Client: Here are the target, a bacterial PqqD family protein, and my starting antibody Fv. How does the antibody sit?

Target: MFGKKSSNINYLELTPLTAKEFTYENGFVTILIPKFKNALFKSMIPKKKSPYIKIKLDELGSGVWIAIDGIKKVENIVTELSEQFGEKIHPAEERIIKYLTELYGHKFIGFKELQKA

Starting design: VH: DVQLQESGPSLVKPSQTLSLTCSVTGDSVENIIWSWIRKFPGNRLEYMGYVYNSDISYYNPSLKSRISITRDTSKNQYYLDLNSVTTEDTATYYCANKFAYYWGQGTLVTVSA VL: DIVLTQSPATLSVTPGNSVSLSCRASQSISNYRHWYQQKSHESPRLLIKYDKRLLSGIPSRFRGRGRGTRFRLSINSVETEDFGMYFCQQSSNQLPTFGGGTKLEIK

Structure prediction before any mutation:
């Protein structure tokens, strides 16, 4: 039996923030991850190659990403996306929290309430 | 409660640079997408672009060689610079958050000799 | 660019009657379709997101629906406070685009 992760956090009360650049086409988000943070190593990338690793989200993950505005709490995002996607995102709360938790773990998003002052 | 307020000149001469400031209160400009939108006299709205952080922005391709959108987190402000203006740039300029859900009050800028 | 064509350009109505505003996209888009109201001397105000979701504080006489390339805004029993400009918007691409607007005016 896996118990719940060691967390005292009610994710519904958190306000997510995107932490990466992205592109967005026809309802699909692609997250852009720099290959190198150091300017010296960036100059080593061949001119024909992208300086980014590109991670394309599926339709529902893209919807979650686009709903993040740094103002809405997760509970409001769940309501908004349930209305937008209907049965496609059911069960919405569970799936959206899972998406957000995965994005947070990869450092693609943050939460306003969890950042240091 | 987020509030946006535009400021800058109301009259700019052709060939000059139009420079506007958006002051943000009630939230930080850091880590949020902030944009500029303009409304022409014929009621046409045009999304101009956004700034995400100091190194990342997106510009409407129709403006790409003339536009710069930047921010200053210490002042909680972001800025529009539009170079080489013509009378066709006369419009009401709005600052707005991501995808124009929240809008500032708007400032009319006239480009005239 | 996704072009949005709004019709009609002007809609004259007697208060109490119902109206419908139309927006057509140049290509099929998902339900990233929104409606804004702009009254004289005010900034645009978001009324409806995702075809049919009313924002908080928006009266229930406003109703949206969308399918394929078309989406519509209906106002049941127009009130005097409803007169002004209405804009459709799509946000399915990195460059959001707006319709040309519909002026709702008293007949």
């Amino acid at each position: 039996m896996f118990g719940k992760k060691s967390s005292n956090i009610n994710y519904l009360e958190l306000t997510p923030l995107t932490a990466k650049e992205f592109t967005y086409e026809n309802g699909f988000v692609t997250i852009l991850i720099p290959k190198f943070k150091n300017a010296l190593f960036k100059s080593m990338i061949p001119k024909k190659k992208s300086p980014y690793i590109k991670i394309k989200l599926d339709e529902l993950g893209s919807g979650v990403w686009i709903a993040i505005d740094g103002i809405k709490k997760v509970e409001n995002i769940v309501t908004e996306l349930s209305e937008q996607f209907g049965e496609k995102i059911h069960p919405a709360e569970e799936r959206i929290i899972k998406y957000l938790t995965e994005l947070y773990g990869h450092k693609f998003i943050g939460f306003k309430e969890l950042q240091k002052a | 409660d987020v509030q946006l307020q535009e400021s800058g000149p109301s009259l700019v001469k052709p060939s000059q640079t139009l420079s506007l400031t958006c002051s943000v209160t009630g939230d930080s400009v850091e880590n949020i997408i902030w944009s500029w939108i303009r409304k022409f006299p014929g009621n046409r709205l045009e999304y101009m672009g956004y700034v995400y952080n100091s190194d990342i922005s997106y510009y409407n391709p129709s403006l790409k060689s003339r536009i710069s959108i930047t921010r200053d987190t210490s002042k909680n402000q972001y800025y529009l610079d539009l170079n080489s203006v013509t009378t066709e740039d006369t419009a009401t300029y709005y600052c707005a958050n991501k995808f124009a859900y929240y809008w500032g009050q708007g400032t009319l800028v006239t480009v005239s000799a | 660019d996704i072009v949005l064509t709004q019709s009609p350009a002007t809609l004259s109505v007697t208060p109490g009657n119902s109206v419908s505003l139309s927006c057509r996209a140049s290509q099929s888009i998902s339900n990233y379709r929104h409606w804004y109201q702009q009254k004289s001397h005010e900034s645009p105000r978001l009324l409806i997101k995702y075809d049919k979701r009313l924002l908080s504080g928006i009266p229930s006489r406003f109703r949206g629906r969308g399918r394929g390339t078309r989406f519509r805004l209906s106002i049941n029993s127009v009130e005097t406070e409803d007169f002004g400009m209405y804009f459709c918007q799509q946000s399915s691409n990195q460059l959001p685009t707006f319709g040309g607007g519909t002026k709702l005016e008293i007949k």

Consultant: The structures and binding effects I describe are computed, not measured, and may be mistaken. Numbering runs sequentially along each chain. The heavy chain lies against target T18, E21, I66, G70 and I71, with heavy D27 forming a salt bridge to K112. Light CDR-L3 hydrogen-bonds along the target backbone between F22 and G27, while other light residues meet helical E80, E83 and Q84. This design is our first reference.

Client: What about N to T at heavy position 31, with N to T at light position 93?

Consultant: That is a large predicted loss. Heavy N31, in CDR-H1, only grazes target L17 and Q115, while light N93, in CDR-L3, hydrogen-bonds to the N26 backbone. Threonine may be too short to keep that bond, but the variant has no reliable pose to inspect.

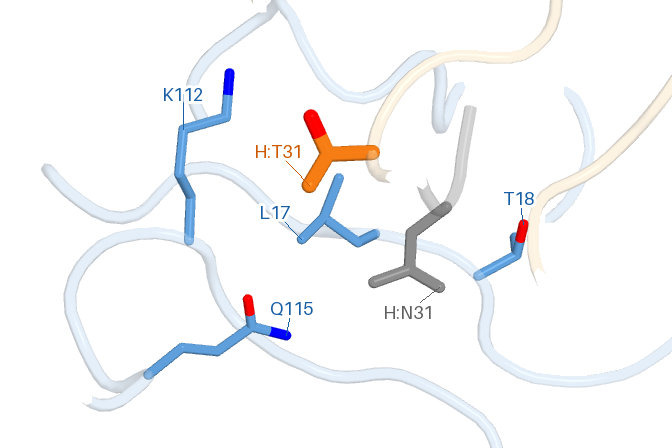
N to T at heavy position 31, overlaid on the earlier pose near target L17, T18, K112 and Q115, with the old side chain gray, the new orange and target residues blue. These views use one predicted model apiece and draw its polar contacts as dashes; the text follows the consensus of the predictions, so the two can differ.

Client: And K to R at heavy position 98, with Q to L at light position 94?

Consultant: The pair is computed to be strongly unfavorable, with no dependable placement. Heavy K98, in CDR-H3, just brushes target W65, I66 and I68. Light Q94 hydrogen-bonds to the backbone of F22 and Y24. Leucine's side chain cannot do that, a plausible cause, though arginine may contribute.

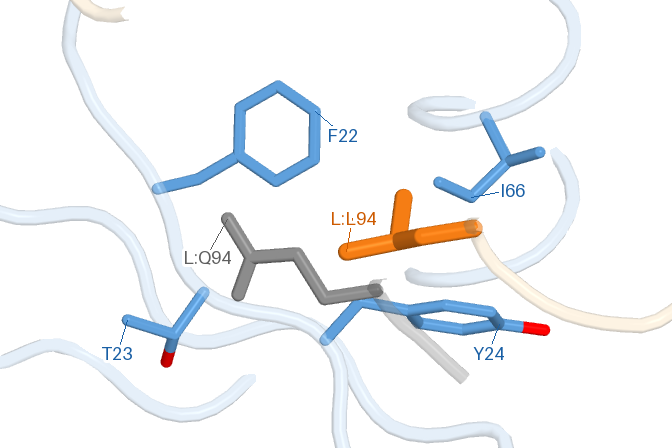
Q to L at light position 94, with target F22, T23, Y24 and I66.

Client: Suppose we take N to Y at heavy positions 31 and 53, and S to Y at light position 92?

Consultant: This gives a predicted gain and becomes the reference. Heavy Y31 packs against target L17 and K112. Heavy Y53, in CDR-H2, also reaches L17 and bonds to the T18 backbone, where asparagine had no steady contact. Light Y92 keeps serine's backbone bonds to N26 and G27 and adds packing and further bonding there. The rings probably cover surface that smaller side chains leave open, but none earns the credit alone.

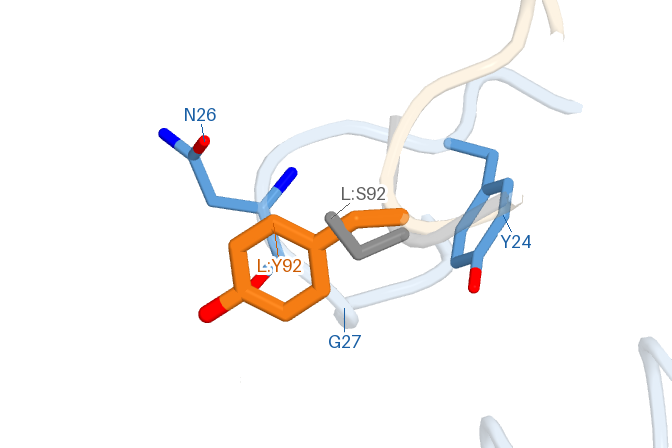
S to Y at light position 92, with target Y24, N26 and G27.

Client: How about S to N at light position 30 and Y to H at light position 32?

Consultant: The predicted loss is large, and the pose becomes uncertain. Both CDR-L1 residues touch the target only faintly in this reference, S30 near E59 and Y32 near Y24, Q84 and F85. Those contacts do not explain the result.

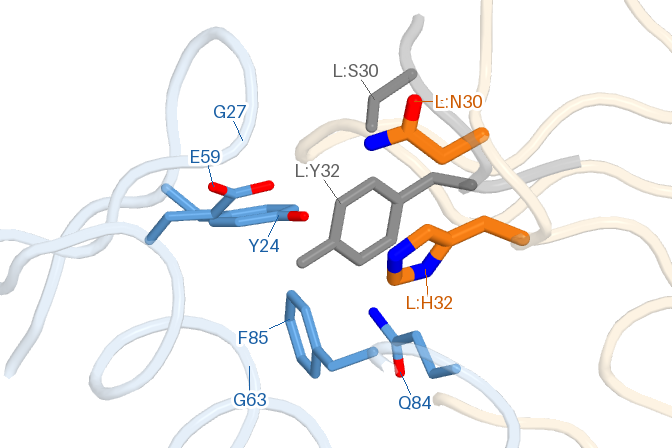
Y to H at light position 32 and S to N at light position 30, with target Y24, E59, Q84 and F85.

Client: What if the heavy chain takes Y to N at position 52, I to N at position 56 and F to T at position 99?

Consultant: These edits are computed to be very unfavorable, leaving no credible pose. In CDR-H2, Y52 rests on target F22 and I56 on E21; in CDR-H3, F99 rests on I66 and D69. Smaller polar replacements probably give up too much packing.

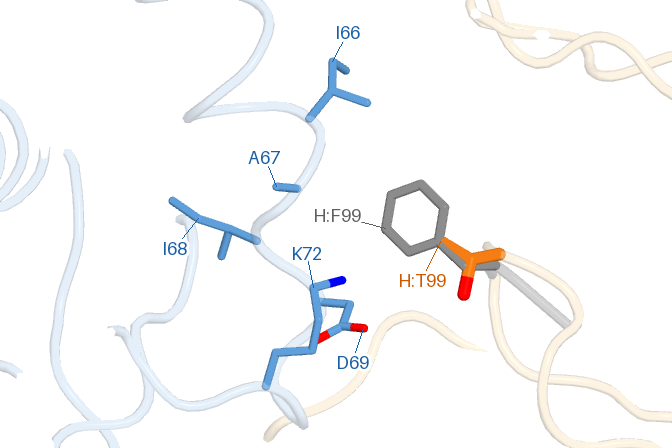
F to T at heavy position 99, overlaid on the earlier pose near target I66, A67 and D69.

Client: And I to M at heavy position 56, with S to G at light position 91?

Consultant: A large predicted gain makes this the reference. Where isoleucine packs only on target E21, the longer, flexible methionine spans A19, K20 and E21. Light G91, in CDR-L3, keeps the bond to Y24, which uses its backbone and needs no side chain. Heavy I33 and K98 also gain bonds to the backbones of D69 and I66. Either edit could be helping the antibody settle.

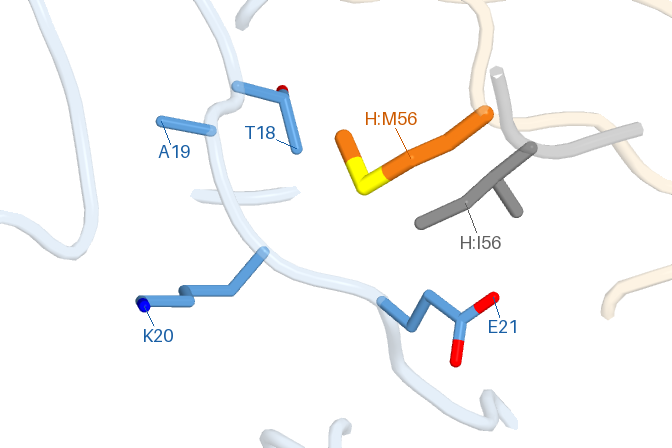
I to M at heavy position 56, with target T18, A19, K20 and E21.

Client: What happens with I to L at heavy position 33 and Y to D at light position 32?

Consultant: They bring a large predicted loss, without a trustworthy pose. Heavy I33, in CDR-H1, packs on target D69 and pairs with its backbone; light Y32 now packs on and bonds to Q84. Leucine branches differently, and aspartate puts a short acidic group near an already acidic helix. Either might disturb the fit.

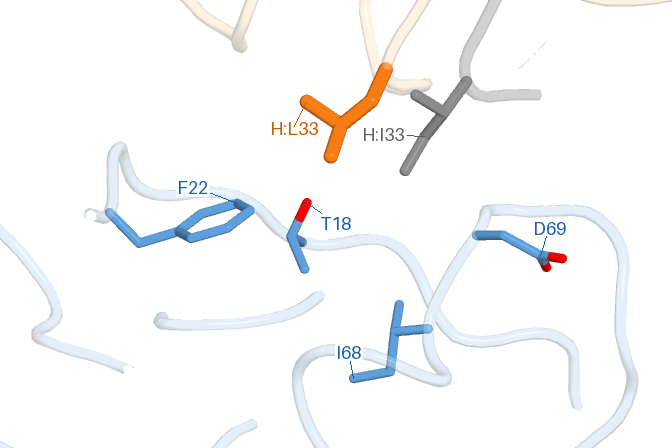
I to L at heavy position 33, with target T18, F22, I68 and D69.

Client: How do I to T at heavy position 32 and M to F at heavy position 56 compare?

Consultant: They are computed to be unfavorable. T32, in CDR-H1, keeps isoleucine's contact with target I71 and adds G70, but F56 holds only K20 and E21, losing A19. Light Y50 gains a bond to E80, while heavy I33 loses its hold on D69. A rigid ring may follow this target loop less well than methionine, though threonine could share the blame.

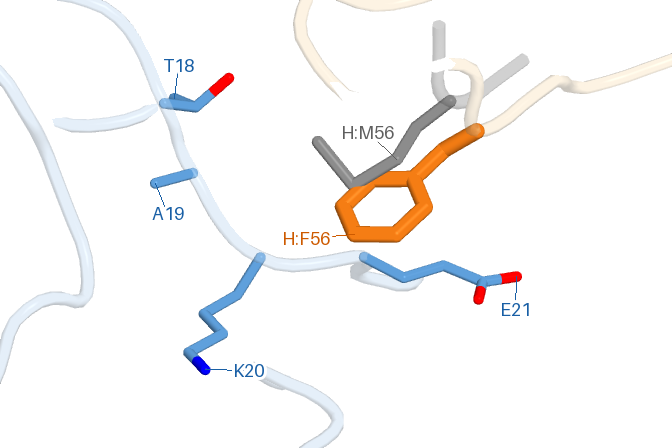
M to F at heavy position 56, with target A19, K20 and E21.

Client: And on the light chain, Y to L at position 32 with Y to A at position 92?

Consultant: The predicted loss is large, and no convincing pose emerges. Leucine cannot make Y32's hydrogen bond to target Q84. Alanine could keep Y92's backbone bonds, but lacks the ring that lies over N26 and G27. Removing both aromatics probably leaves the light chain poorly supported.

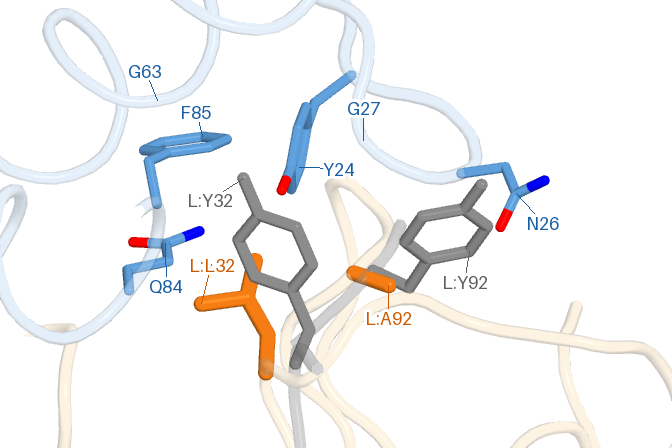
Y to A at light position 92 and Y to L at light position 32, with target Y24, N26, G27 and Q84.

Client: Consider F to Y at heavy position 99, N to Q at light position 31 and N to W at light position 93.

Consultant: That combination is computed to be strongly unfavorable, with its placement unresolved. Heavy F99 packs on target I66, A67 and D69, where an added hydroxyl may not fit. Light N31, in CDR-L1, bonds to Q84's side chain and backbone, and light N93 to the N26 backbone. Longer or bulkier replacements could spoil that geometry.

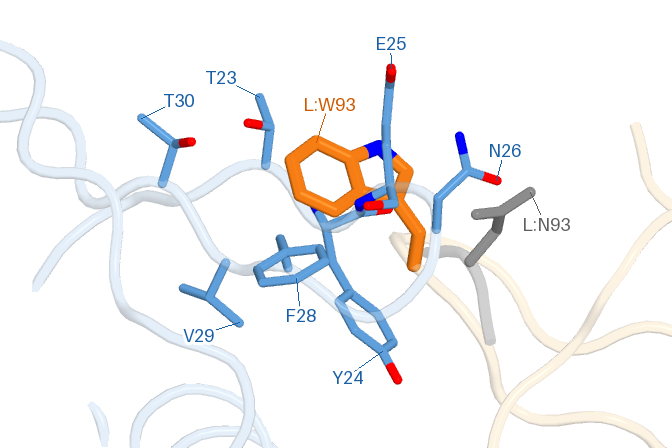
N to W at light position 93, overlaid on the earlier pose near target Y24, E25 and N26.

Client: What about Y to D at heavy position 31, with Y to S at light position 92?

Consultant: The result is a large predicted loss and no reliable pose. Heavy Y31 covers target L17, K112 and Q115, and light Y92 covers N26 and G27. Aspartate might seem to suit K112, but these small side chains probably cannot replace the rings' packing.

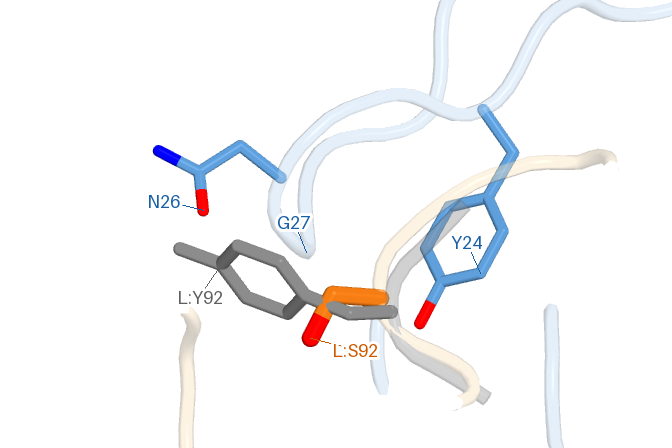
Y to S at light position 92, with target Y24, N26 and G27.

Client: And S to T at heavy position 57, with R to T at light position 53?

Consultant: This variant is computed to be favorable and becomes the reference. Heavy position 57, in CDR-H2, has no steady target contact either way. Light T53, in CDR-L2, trades arginine's salt bridge with target E83 for a hydrogen bond. Light framework K49 gains packing on E80 and no longer sits close to the like-charged K72, and heavy M56 reaches T18. These adjustments may outweigh the lost bridge.

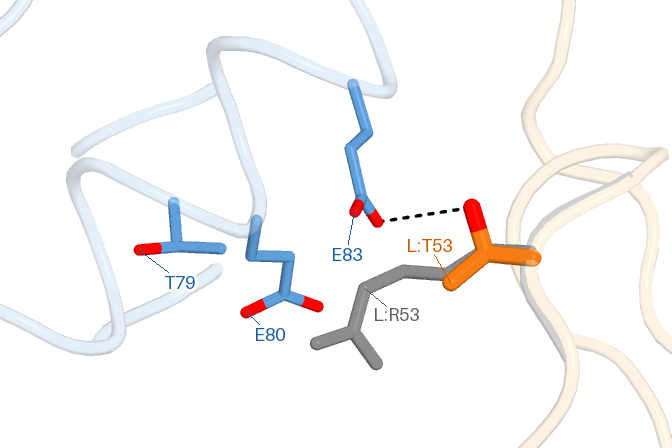
R to T at light position 53, with target T79, E80 and E83.

Client: How about N to T at heavy position 97 and Q to T at light position 27?

Consultant: Together they give a large predicted loss. Heavy N97, in CDR-H3, packs on target I71, and light Q27, in CDR-L1, bonds to N26. Neither threonine keeps a steady contact, perhaps for lack of reach. Despite some new CDR-H2 contacts, the heavy D27 bridge to K112 and the heavy I33 bond to D69 also disappear.

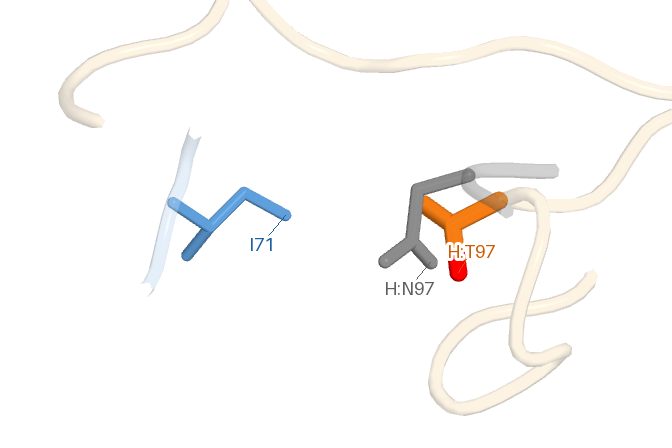
N to T at heavy position 97, with target I71.

Client: Suppose we combine F to T at heavy position 99, T to R at light position 53 and Q to L at light position 94?

Consultant: It is computed to be very unfavorable. The pose shifts: heavy T99 leaves the target's I66 patch for E93 and E94, and light L94 leaves the F22 to Y24 strand for N10. Light R53 merely packs on E83, without threonine's hydrogen bond. Since arginine is compatible with the earlier pose, the other edits are likelier causes.

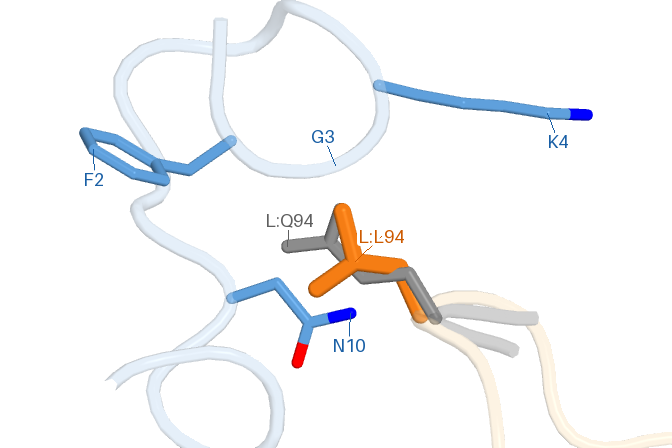
Q to L at light position 94, with the old binder overlaid on the new pose near target F2, G3, K4 and N10.

Client: And Y to K at heavy position 31, with G to Y at light position 91?

Consultant: Here the predicted loss is large. Heavy K31 still packs on target L17 and K112, but loses Q115 and brings like charges together. Light Y91 keeps the backbone bond to Y24 and adds packing on Y24 and I66. Yet heavy I33, Y53 and M56 each lose contact with part of the target, so the added bulk may be nudging the heavy chain away.

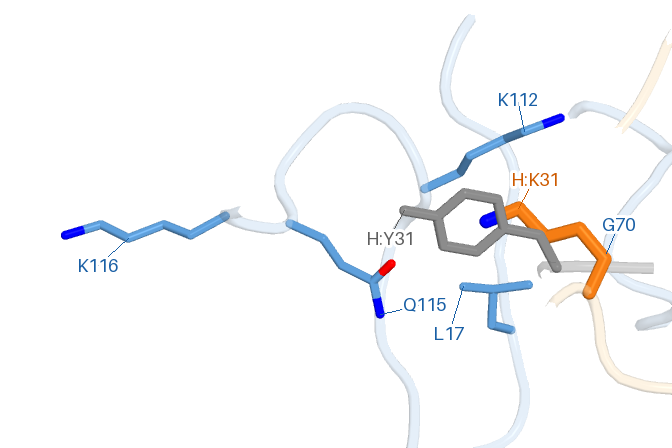
Y to K at heavy position 31, with target L17, K112 and Q115.

Client: Which design comes out best, and what does this target want?

Consultant: The reference with heavy Y31, Y53, M56 and T57 and light T53, G91 and Y92 is best, a large predicted gain over the start with a confidently modelled interface.

Final design: VH: DVQLQESGPSLVKPSQTLSLTCSVTGDSVEYIIWSWIRKFPGNRLEYMGYVYYSDMTYYNPSLKSRISITRDTSKNQYYLDLNSVTTEDTATYYCANKFAYYWGQGTLVTVSA VL: DIVLTQSPATLSVTPGNSVSLSCRASQSISNYRHWYQQKSHESPRLLIKYDKTLLSGIPSRFRGRGRGTRFRLSINSVETEDFGMYFCQQGYNQLPTFGGGTKLEIK

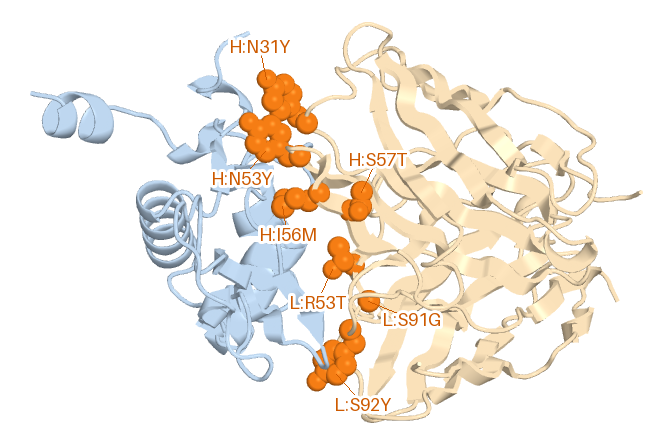
The whole final complex, target pale blue and binder pale orange, with side chains that differ from the start as orange spheres.

Consultant: Every variant combines edits, so preferences at single positions are inferences. On the heavy chain, the predictions favor aromatics at 31 and 53 over target L17, at 52 on F22 and at 99 on I66. They also favor flexible methionine at 56 along T18 to E21, with I33 against D69, N97 against I71 and D27 paired with K112.

On the light chain, they favor glycine at 91, tyrosine at 92, and amides at 27, 93 and 94 to bond with the target's F22 to G27 stretch. N31 and Y32 hold Q84, K49 pairs with E80, and a small polar residue at 53 suffices for E83. They disfavor shrinking the contacting aromatics, replacing the bonding amides, putting charge at heavy 31, and adding bulk at light 91.